# Reading a Nanobody Interface on a DUF892 Protein

A tyrosine stands out on the helical face of our target, offering a ring to lean against and a hydroxyl for hydrogen bonding, with leucines and charged residues nearby. The target is a DUF892 family protein from an unclassified Azospirillum, possibly just one domain of it, and the binder is a 125-residue nanobody. Every structure and outcome here is predicted by a model, and none is measured.

Target sequence: MTELEYLNRHHEVTETYIGLARLRLQEGLPGEAGRLLDHCCQKLNELREERMGPELTAKAKAAGLIA

Starting nanobody: QVQLQESGGGLVQAGGSLRLSCAASGRTSSLKWMGWFRKAPGKEREFVAAIIWEPDFPYYADSVKGRFAFSRDNAKNTVYLQMNSLKPEDTAVYYCVATSKLVDIRRFIEYVDYWGQGTQVTVSS

Predicted complex (target, then binder):
Amino acid sequence: MTELEYLNRHHEVTETYIGLARLRLQEGLPGEAGRLLDHCCQKLNELREERMGPELTAKAKAAGLIA
Amino acid sequence: QVQLQESGGGLVQAGGSLRLSCAASGRTSSLKWMGWFRKAPGKEREFVAAIIWEPDFPYYADSVKGRFAFSRDNAKNTVYLQMNSLKPEDTAVYYCVATSKLVDIRRFIEYVDYWGQGTQVTVSS
């Protein structure tokens, strides 16, 4: 994927899931807000791996730069 | 392209229940939100309920919270709206809606890509 596609998708994921988590907090549902934020982190990790590709991802994990 | 097909509308007495269904077909793997809007005569279209496809969290308008329940069947690409404790003010044409855009629920209406044809729900007093 291109750098522009990556930056746009990163913004979409963060804006959407952080926004939804804030709504759950306002409703007094911190457990559900936490699951939305966990999901946000999961999506961002997937996006980073898609951008890097399997070879670079494996090197970064082996070097301890990502989990 | 996605096509949406509603069913389950009808006439019911106040206090009764109906279950709406919406089957999605076509390129459904790209969908991020599905939901329901309604249009009553003389009123603007209003949001009723929606679900973000992943992680499958439902959201409701204040006027229907506690009475309506949204669910989905992934095997059939179908969503349901269980409507309980119906009131005459719930009378409207109900539209199934969807988008392929990942957006906050508060902006969902601005990004609706697909509309169904609508199904009439009439609640008599």

Numbering runs sequentially along each chain, without an antibody scheme. The nanobody's CDR2 loop lies across target Y17, L20, R24, L36 and H39, while CDR3 covers the stretch from E12 to L20. Each trial changes the nanobody and is compared with the parent, the best design so far, which is replaced only when a variant improves on it.

## Trial 1: Y59T and I105F

What happens if a ring leaves CDR2 and another enters CDR3?

Prediction: The pair is expected to hurt.

In the parent, binder Y59 rests on target L20 and R24, and binder I105 also meets L20. Threonine may cover too little, or phenylalanine may crowd the leucine, but the variant cannot be placed reliably enough to tell.

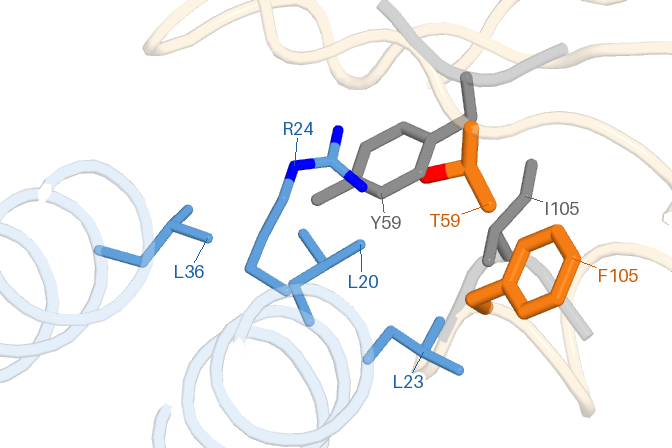
Y59T and I105F near target L20, L23, R24 and L36, with old side chains gray, new ones orange and target residues blue. Throughout, dashed lines are the polar contacts of just the one model drawn; the text follows the consensus of the predictions, so the two can differ.

## Trial 2: I52R and D104F

Is there room for arginine in CDR2 and phenylalanine in CDR3?

Prediction: The calculation strongly disfavors them.

Binder I52 lies against target Y17, while D104 only grazes E15, T16, G19 and L20. No dependable pose emerges. Burying a charge beside the tyrosine could be costly, though the new ring may also interfere.

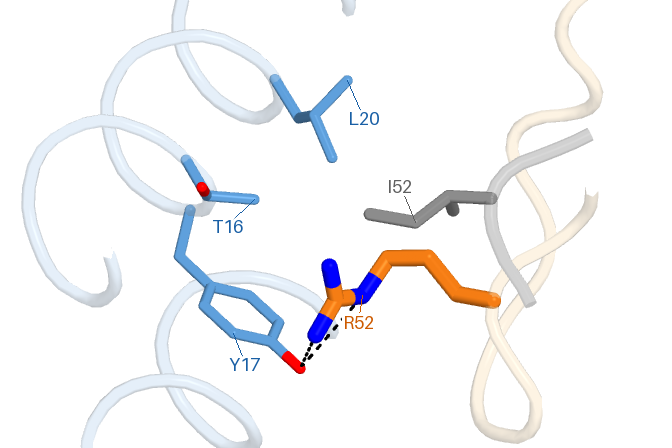
I52R beside target T16, Y17 and L20.

## Trial 3: W33R and E54Q

How does the design take a shift toward positive charge?

Prediction: This is expected to hurt badly.

W33 in CDR1 covers target L20. E54 in CDR2 forms a salt bridge with target K43, touches H39 and makes a backbone hydrogen bond to Y17. Glutamine cannot keep the charge pairing, and arginine is a poor partner for leucine. Either could explain why the docking becomes uncertain.

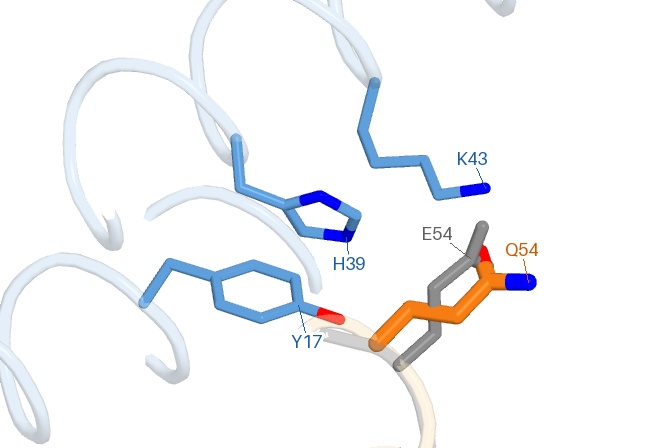
E54Q, laid onto the parent's pose, with target Y17, H39 and K43.

## Trial 4: F57Y

Does one added hydroxyl matter?

Prediction: The swap is disfavored by the calculation.

F57 in CDR2 nestles against target E32, R35 and L36, whereas the tyrosine variant has no trustworthy placement. Perhaps the hydroxyl lacks room, or gives up water without finding a partner.

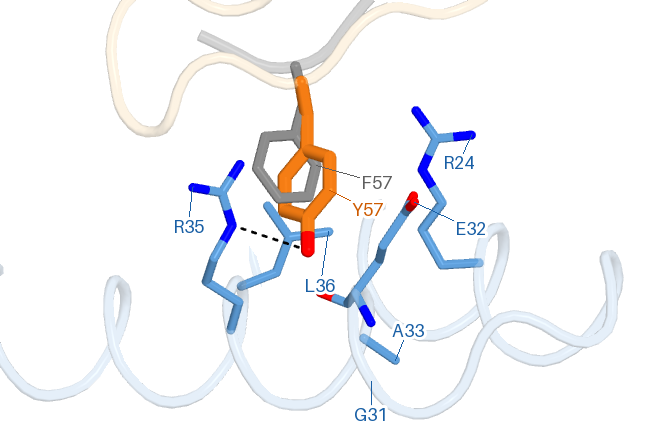
F57Y among target R24, E32, R35 and L36.

## Trial 5: E54S and F57L

What if both of these CDR2 side chains shrink?

Prediction: The calculation finds little difference, so the parent stays.

Binder S54 loses the bridge to target K43, but keeps the backbone bond to Y17 and adds hydrogen bonds to H39. Binder L57 holds L36 while releasing E32 and R35. The new bonds may offset the losses, and the salt bridge is evidently dispensable in this combination.

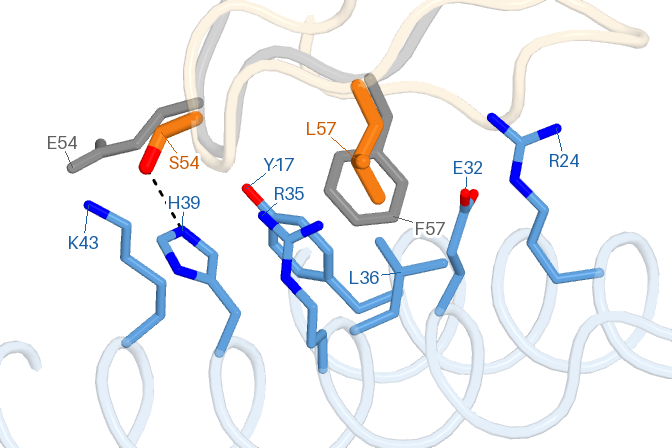
E54S and F57L with target Y17, R35, L36, H39 and K43.

## Trial 6: Y59W and L102V

Can a larger ring go with a shorter aliphatic side chain?

Prediction: Together they are heavily disfavored.

L102 in CDR3 fits against target E12, V13, T16 and Y17, with a backbone hydrogen bond to T16. Valine may fall short there, while tryptophan may overfill Y59's place on target L20 and R24. The modelled complex is too uncertain to separate these effects.

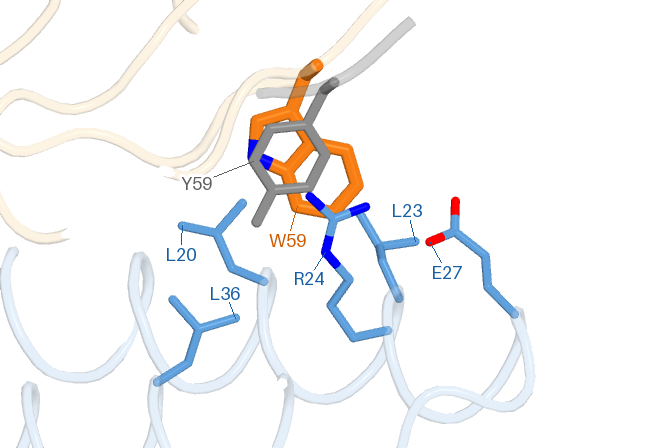
Y59W near target L20, L23, R24 and E27.

## Trial 7: P55L and V103L

Does an extra leucine in each of these loops pay off?

Prediction: The two swaps are expected to hurt considerably.

P55 in CDR2 tucks against target L36 and H39, while V103 in CDR3 merely brushes T16. No convincing arrangement is found. Leucine is bulkier than proline and frees the backbone, which might disturb CDR2, but V103L could contribute too.

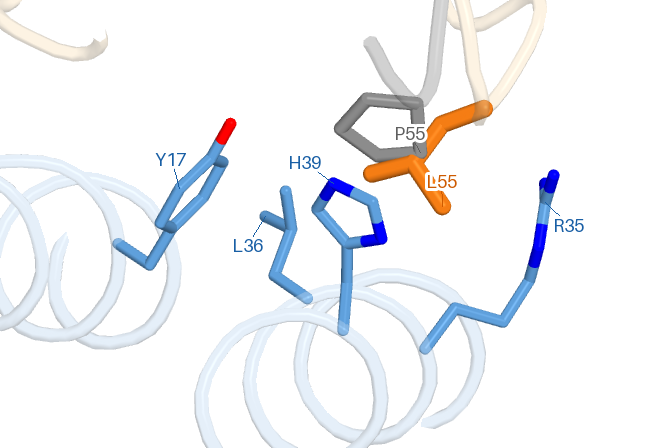
P55L with target Y17, R35, L36 and H39.

## Trial 8: F57L and L102K

How does F57L fare alongside a lysine in CDR3?

Prediction: The calculation comes down strongly against it.

The binder no longer settles into a clear position. Since F57L was tolerated in trial 5, albeit with another partner, suspicion falls on L102K. It brings a charge to where leucine met target V13 and Y17, and nearby E12 may not compensate.

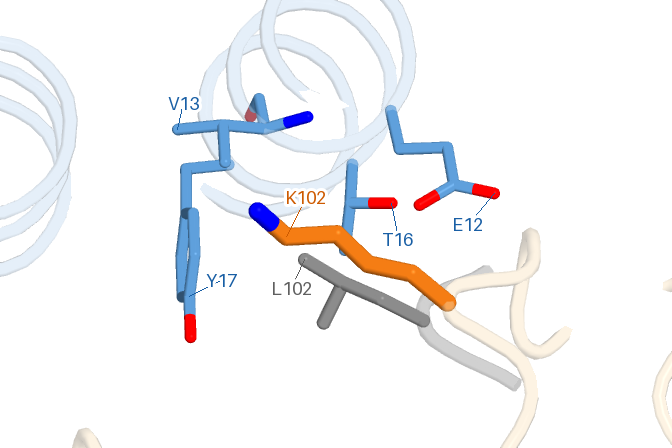
L102K, laid onto the parent's pose, with target E12, V13, T16 and Y17.

## Trial 9: W33F and E54Y

Would a smaller ring in CDR1 and a new one in CDR2 suit?

Prediction: This combination is expected to hurt severely.

Phenylalanine offers target L20 less surface than tryptophan does, and tyrosine puts neutral bulk where glutamate paired with target K43. Both are plausible costs, though the pose is too doubtful to confirm either.

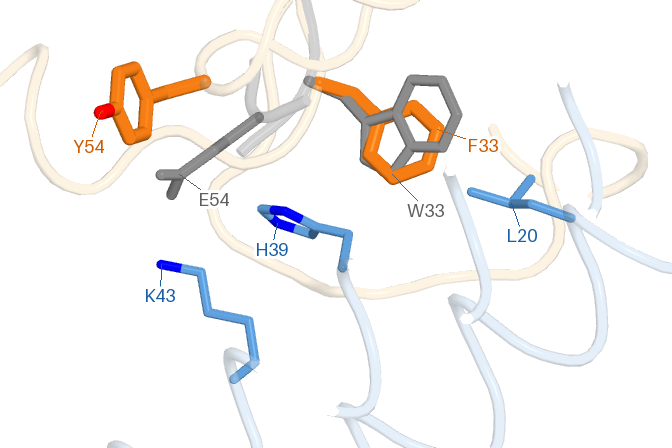
E54Y and W33F, laid onto the parent's pose, with target L20, H39 and K43.

## Trial 10: P55A and L102I

Are two conservative swaps safe?

Prediction: They are strongly disfavored by the calculation.

Alanine removes the proline ring from target L36 and H39. Isoleucine branches closer to the backbone than leucine, which could spoil the fit at target T16 and Y17. Without a reliable complex, neither swap can be singled out.

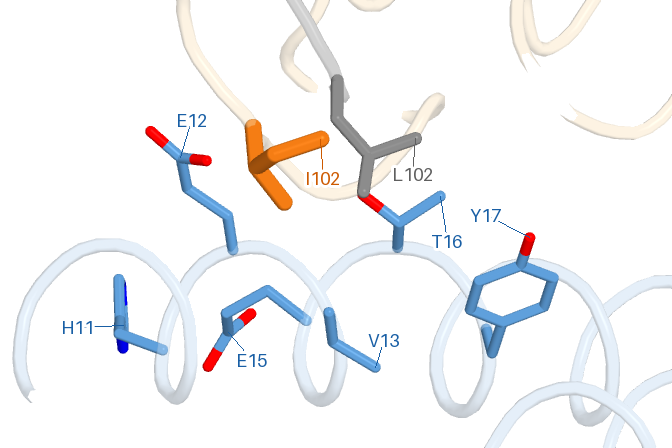
L102I with target E12, V13, T16 and Y17.

## Trial 11: I52L and P55S

What about an isomer and a small polar residue, both in CDR2?

Prediction: Expect this pair to hurt.

Binder position 52 stays hydrophobic for target Y17, while serine puts a hydroxyl and a looser backbone where proline met target L36 and H39. Serine is the larger chemical change, but the resulting pose is unresolved.

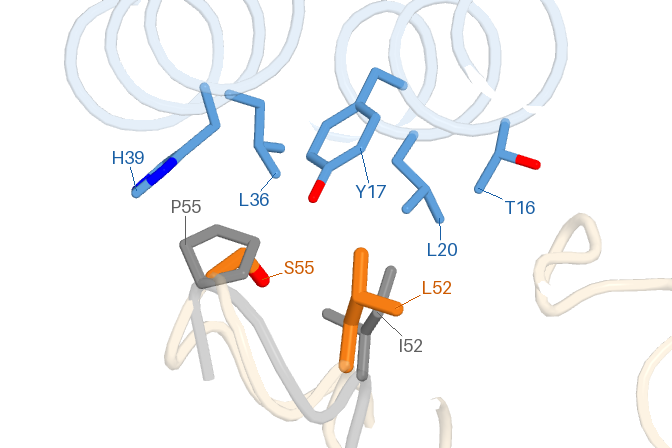
P55S and I52L near target Y17, L20, L36 and H39.

## Trial 12: Y59V

Does position 59 need its ring?

Prediction: The swap is expected neither to help nor to hurt, and is not kept.

Valine meets target L23 instead of L20 and R24. Binder P55 gains Y17 and F57 gains R24, while in CDR3, L102 loses its backbone bond to T16 and I105 leaves L20. Gains and losses appear to cancel.

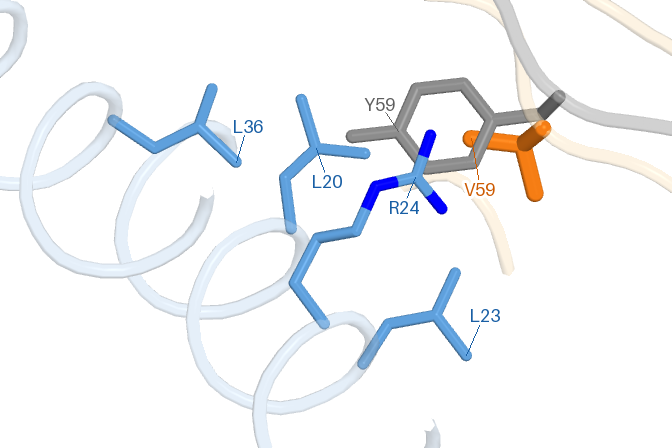
Y59V with target L20, L23, R24 and L36.

## Trial 13: W33I and E54I

Can isoleucine serve at both positions?

Prediction: The calculation disfavors this by a wide margin.

Binder position 33 loses its broad cover for target L20, and position 54 has no polar side chain for H39 or K43. No credible pose results. These positions have always changed together when W33 was replaced, so the tryptophan's own contribution remains unknown.

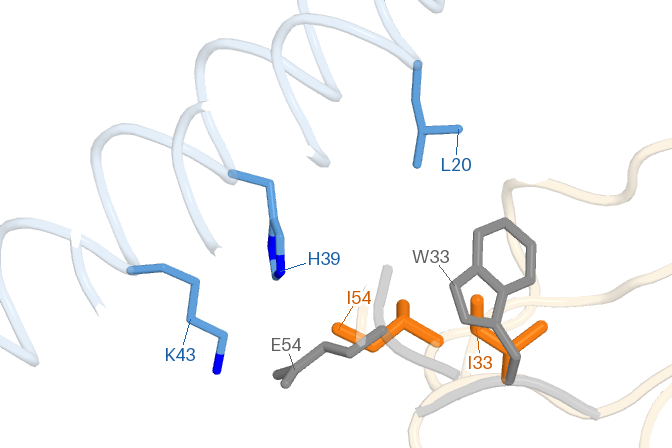
E54I and W33I, laid onto the parent's pose, with target L20, H39 and K43.

## Trial 14: Y59S

Will serine do where valine has been tried?

Prediction: Serine is expected to hurt.

Tyrosine's contacts with target L20 and R24 give way to an uncertain placement. Given valine's tolerance, position 59 seems to need some nonpolar surface near the target's leucines. That also fits the threonine result, though it came with a second swap.

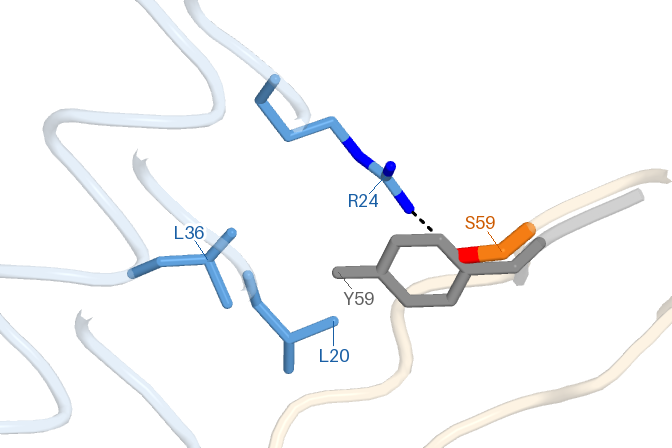
Y59S near target L20, R24 and L36.

## Trial 15: L102I and R106E

What follows when L102I accompanies a charge reversal in CDR3?

Prediction: The variant is sharply disfavored.

Binder R106 only skims target G19, but glutamate there might be repelled by E15 a turn away. The model cannot place this variant with confidence. L102I has now appeared in two large setbacks, suggesting, without proving, that leucine's shape matters against target T16 and Y17.

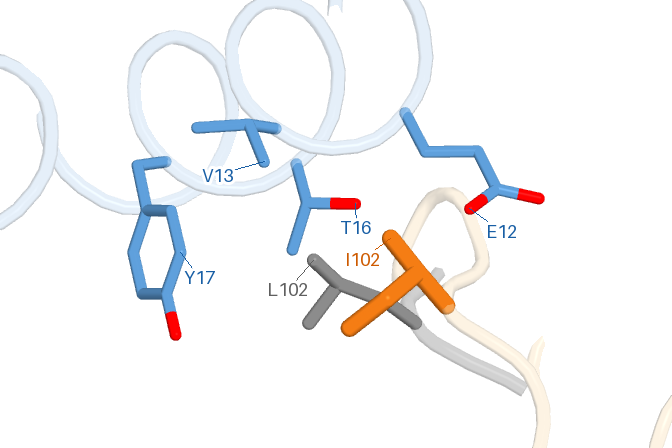
L102I, laid onto the parent's pose, with target E12, V13, T16 and Y17.

## Trial 16: I52L

What does this swap do alone?

Prediction: It is expected to help, and the variant becomes the parent.

Leucine still lies against target Y17, but its neighbors shift. Binder P55 reaches Y17, D56 gains a backbone hydrogen bond to R35, and F57 trades E32 for L20, while Y59 leaves L20 and R24. Moving the branch point may let CDR2 seat better. In hindsight, P55S looks like the liability in trial 11.

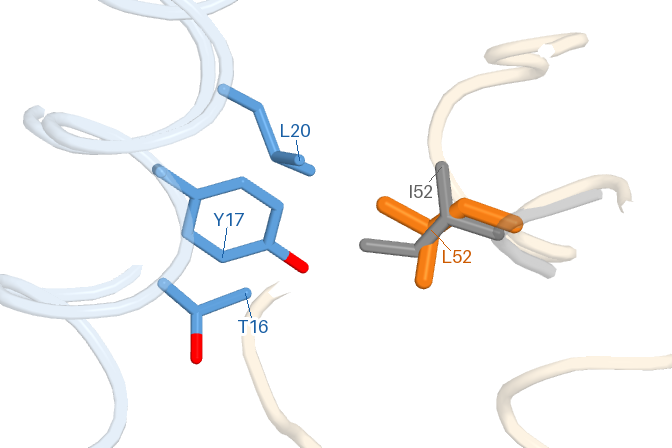
I52L with target T16, Y17 and L20.

## Trial 17: P58I and I109R

What comes of replacing a CDR2 proline and adding a CDR3 arginine?

Prediction: The calculation favors the pair, so both join I52L in the parent.

Binder I58 keeps proline's backbone hydrogen bond to target R24. Position 109 makes no lasting target contact before or after, yet binder R107 gains a salt bridge with target E15. The benefit may come indirectly through loop shape, and neither swap can claim it alone.

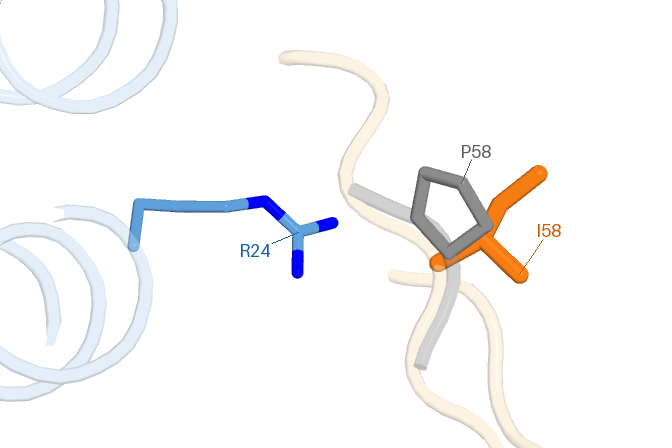
P58I beside target R24.

## Trial 18: W53L and P55A

What if two CDR2 rings are removed together?

Prediction: These swaps are expected to help, and both are kept.

Neither residue at binder position 53 holds on to the target. A55 retains proline's contacts with Y17 and H39 and takes over from D56 in making a backbone bond to R35. Binder E54 leaves H39 and now bonds to Y17 through its side chain instead of its backbone. The gain comes despite binder K32 approaching the like-charged target K43.

Alanine's backbone NH, which proline lacks, may be useful, though W53L could be responsible. The result casts further suspicion on L102I in trial 10, although the parent has since changed.

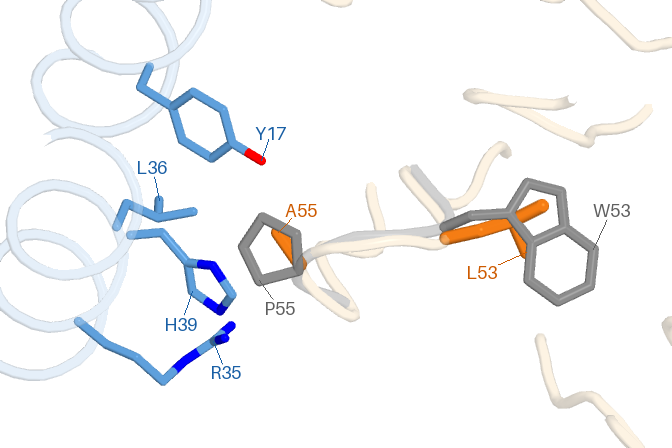
P55A and W53L near target Y17, R35, L36 and H39.

## The resulting design

The best design carries I52L, W53L, P55A, P58I and I109R. The calculation favors it far above the start and is confident in its interface.

Final nanobody: QVQLQESGGGLVQAGGSLRLSCAASGRTSSLKWMGWFRKAPGKEREFVAAILLEADFIYYADSVKGRFAFSRDNAKNTVYLQMNSLKPEDTAVYYCVATSKLVDIRRFREYVDYWGQGTQVTVSS

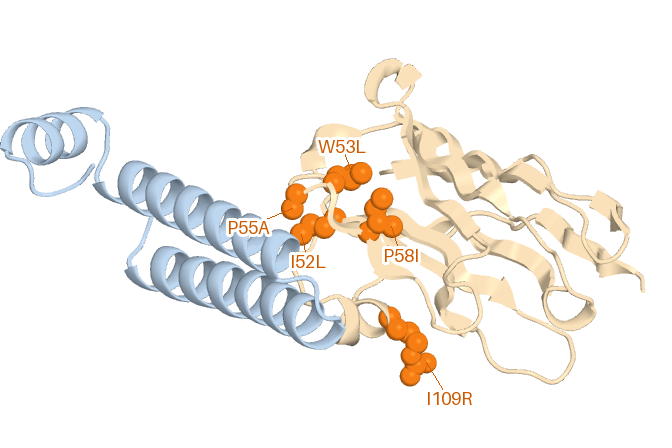
The final complex, with the target pale blue, the binder pale orange and side chains that differ from the start as orange spheres.

## What this target wants

The predictions favor nonpolar cover for target Y17 and L20. Binder L52, A55 and L102 surround the tyrosine, while W33, F57 and I105 cover the leucine. Leucine is preferred over isoleucine at 52 and is the safest choice at 102, where it also meets target V13 and T16. Position 55 appears to suit a compact nonpolar residue, and positions 57 and 59 need hydrophobic surface for target L36 and L23, respectively.

Around this center, the predictions favor polar partners: binder E54 for target Y17 and K43, R107 for E15, and R106 for the backbone of G19. Backbone hydrogen bonds from binder positions 55, 58 and 102 hold target R35, R24 and T16.

The clearest swaps to avoid are tyrosine at 57 and serine at 59, each disfavored alone. Charges at 33, 52 or 102 and added bulk at 54, 55 or 59 also look unpromising, though that evidence comes only from paired swaps.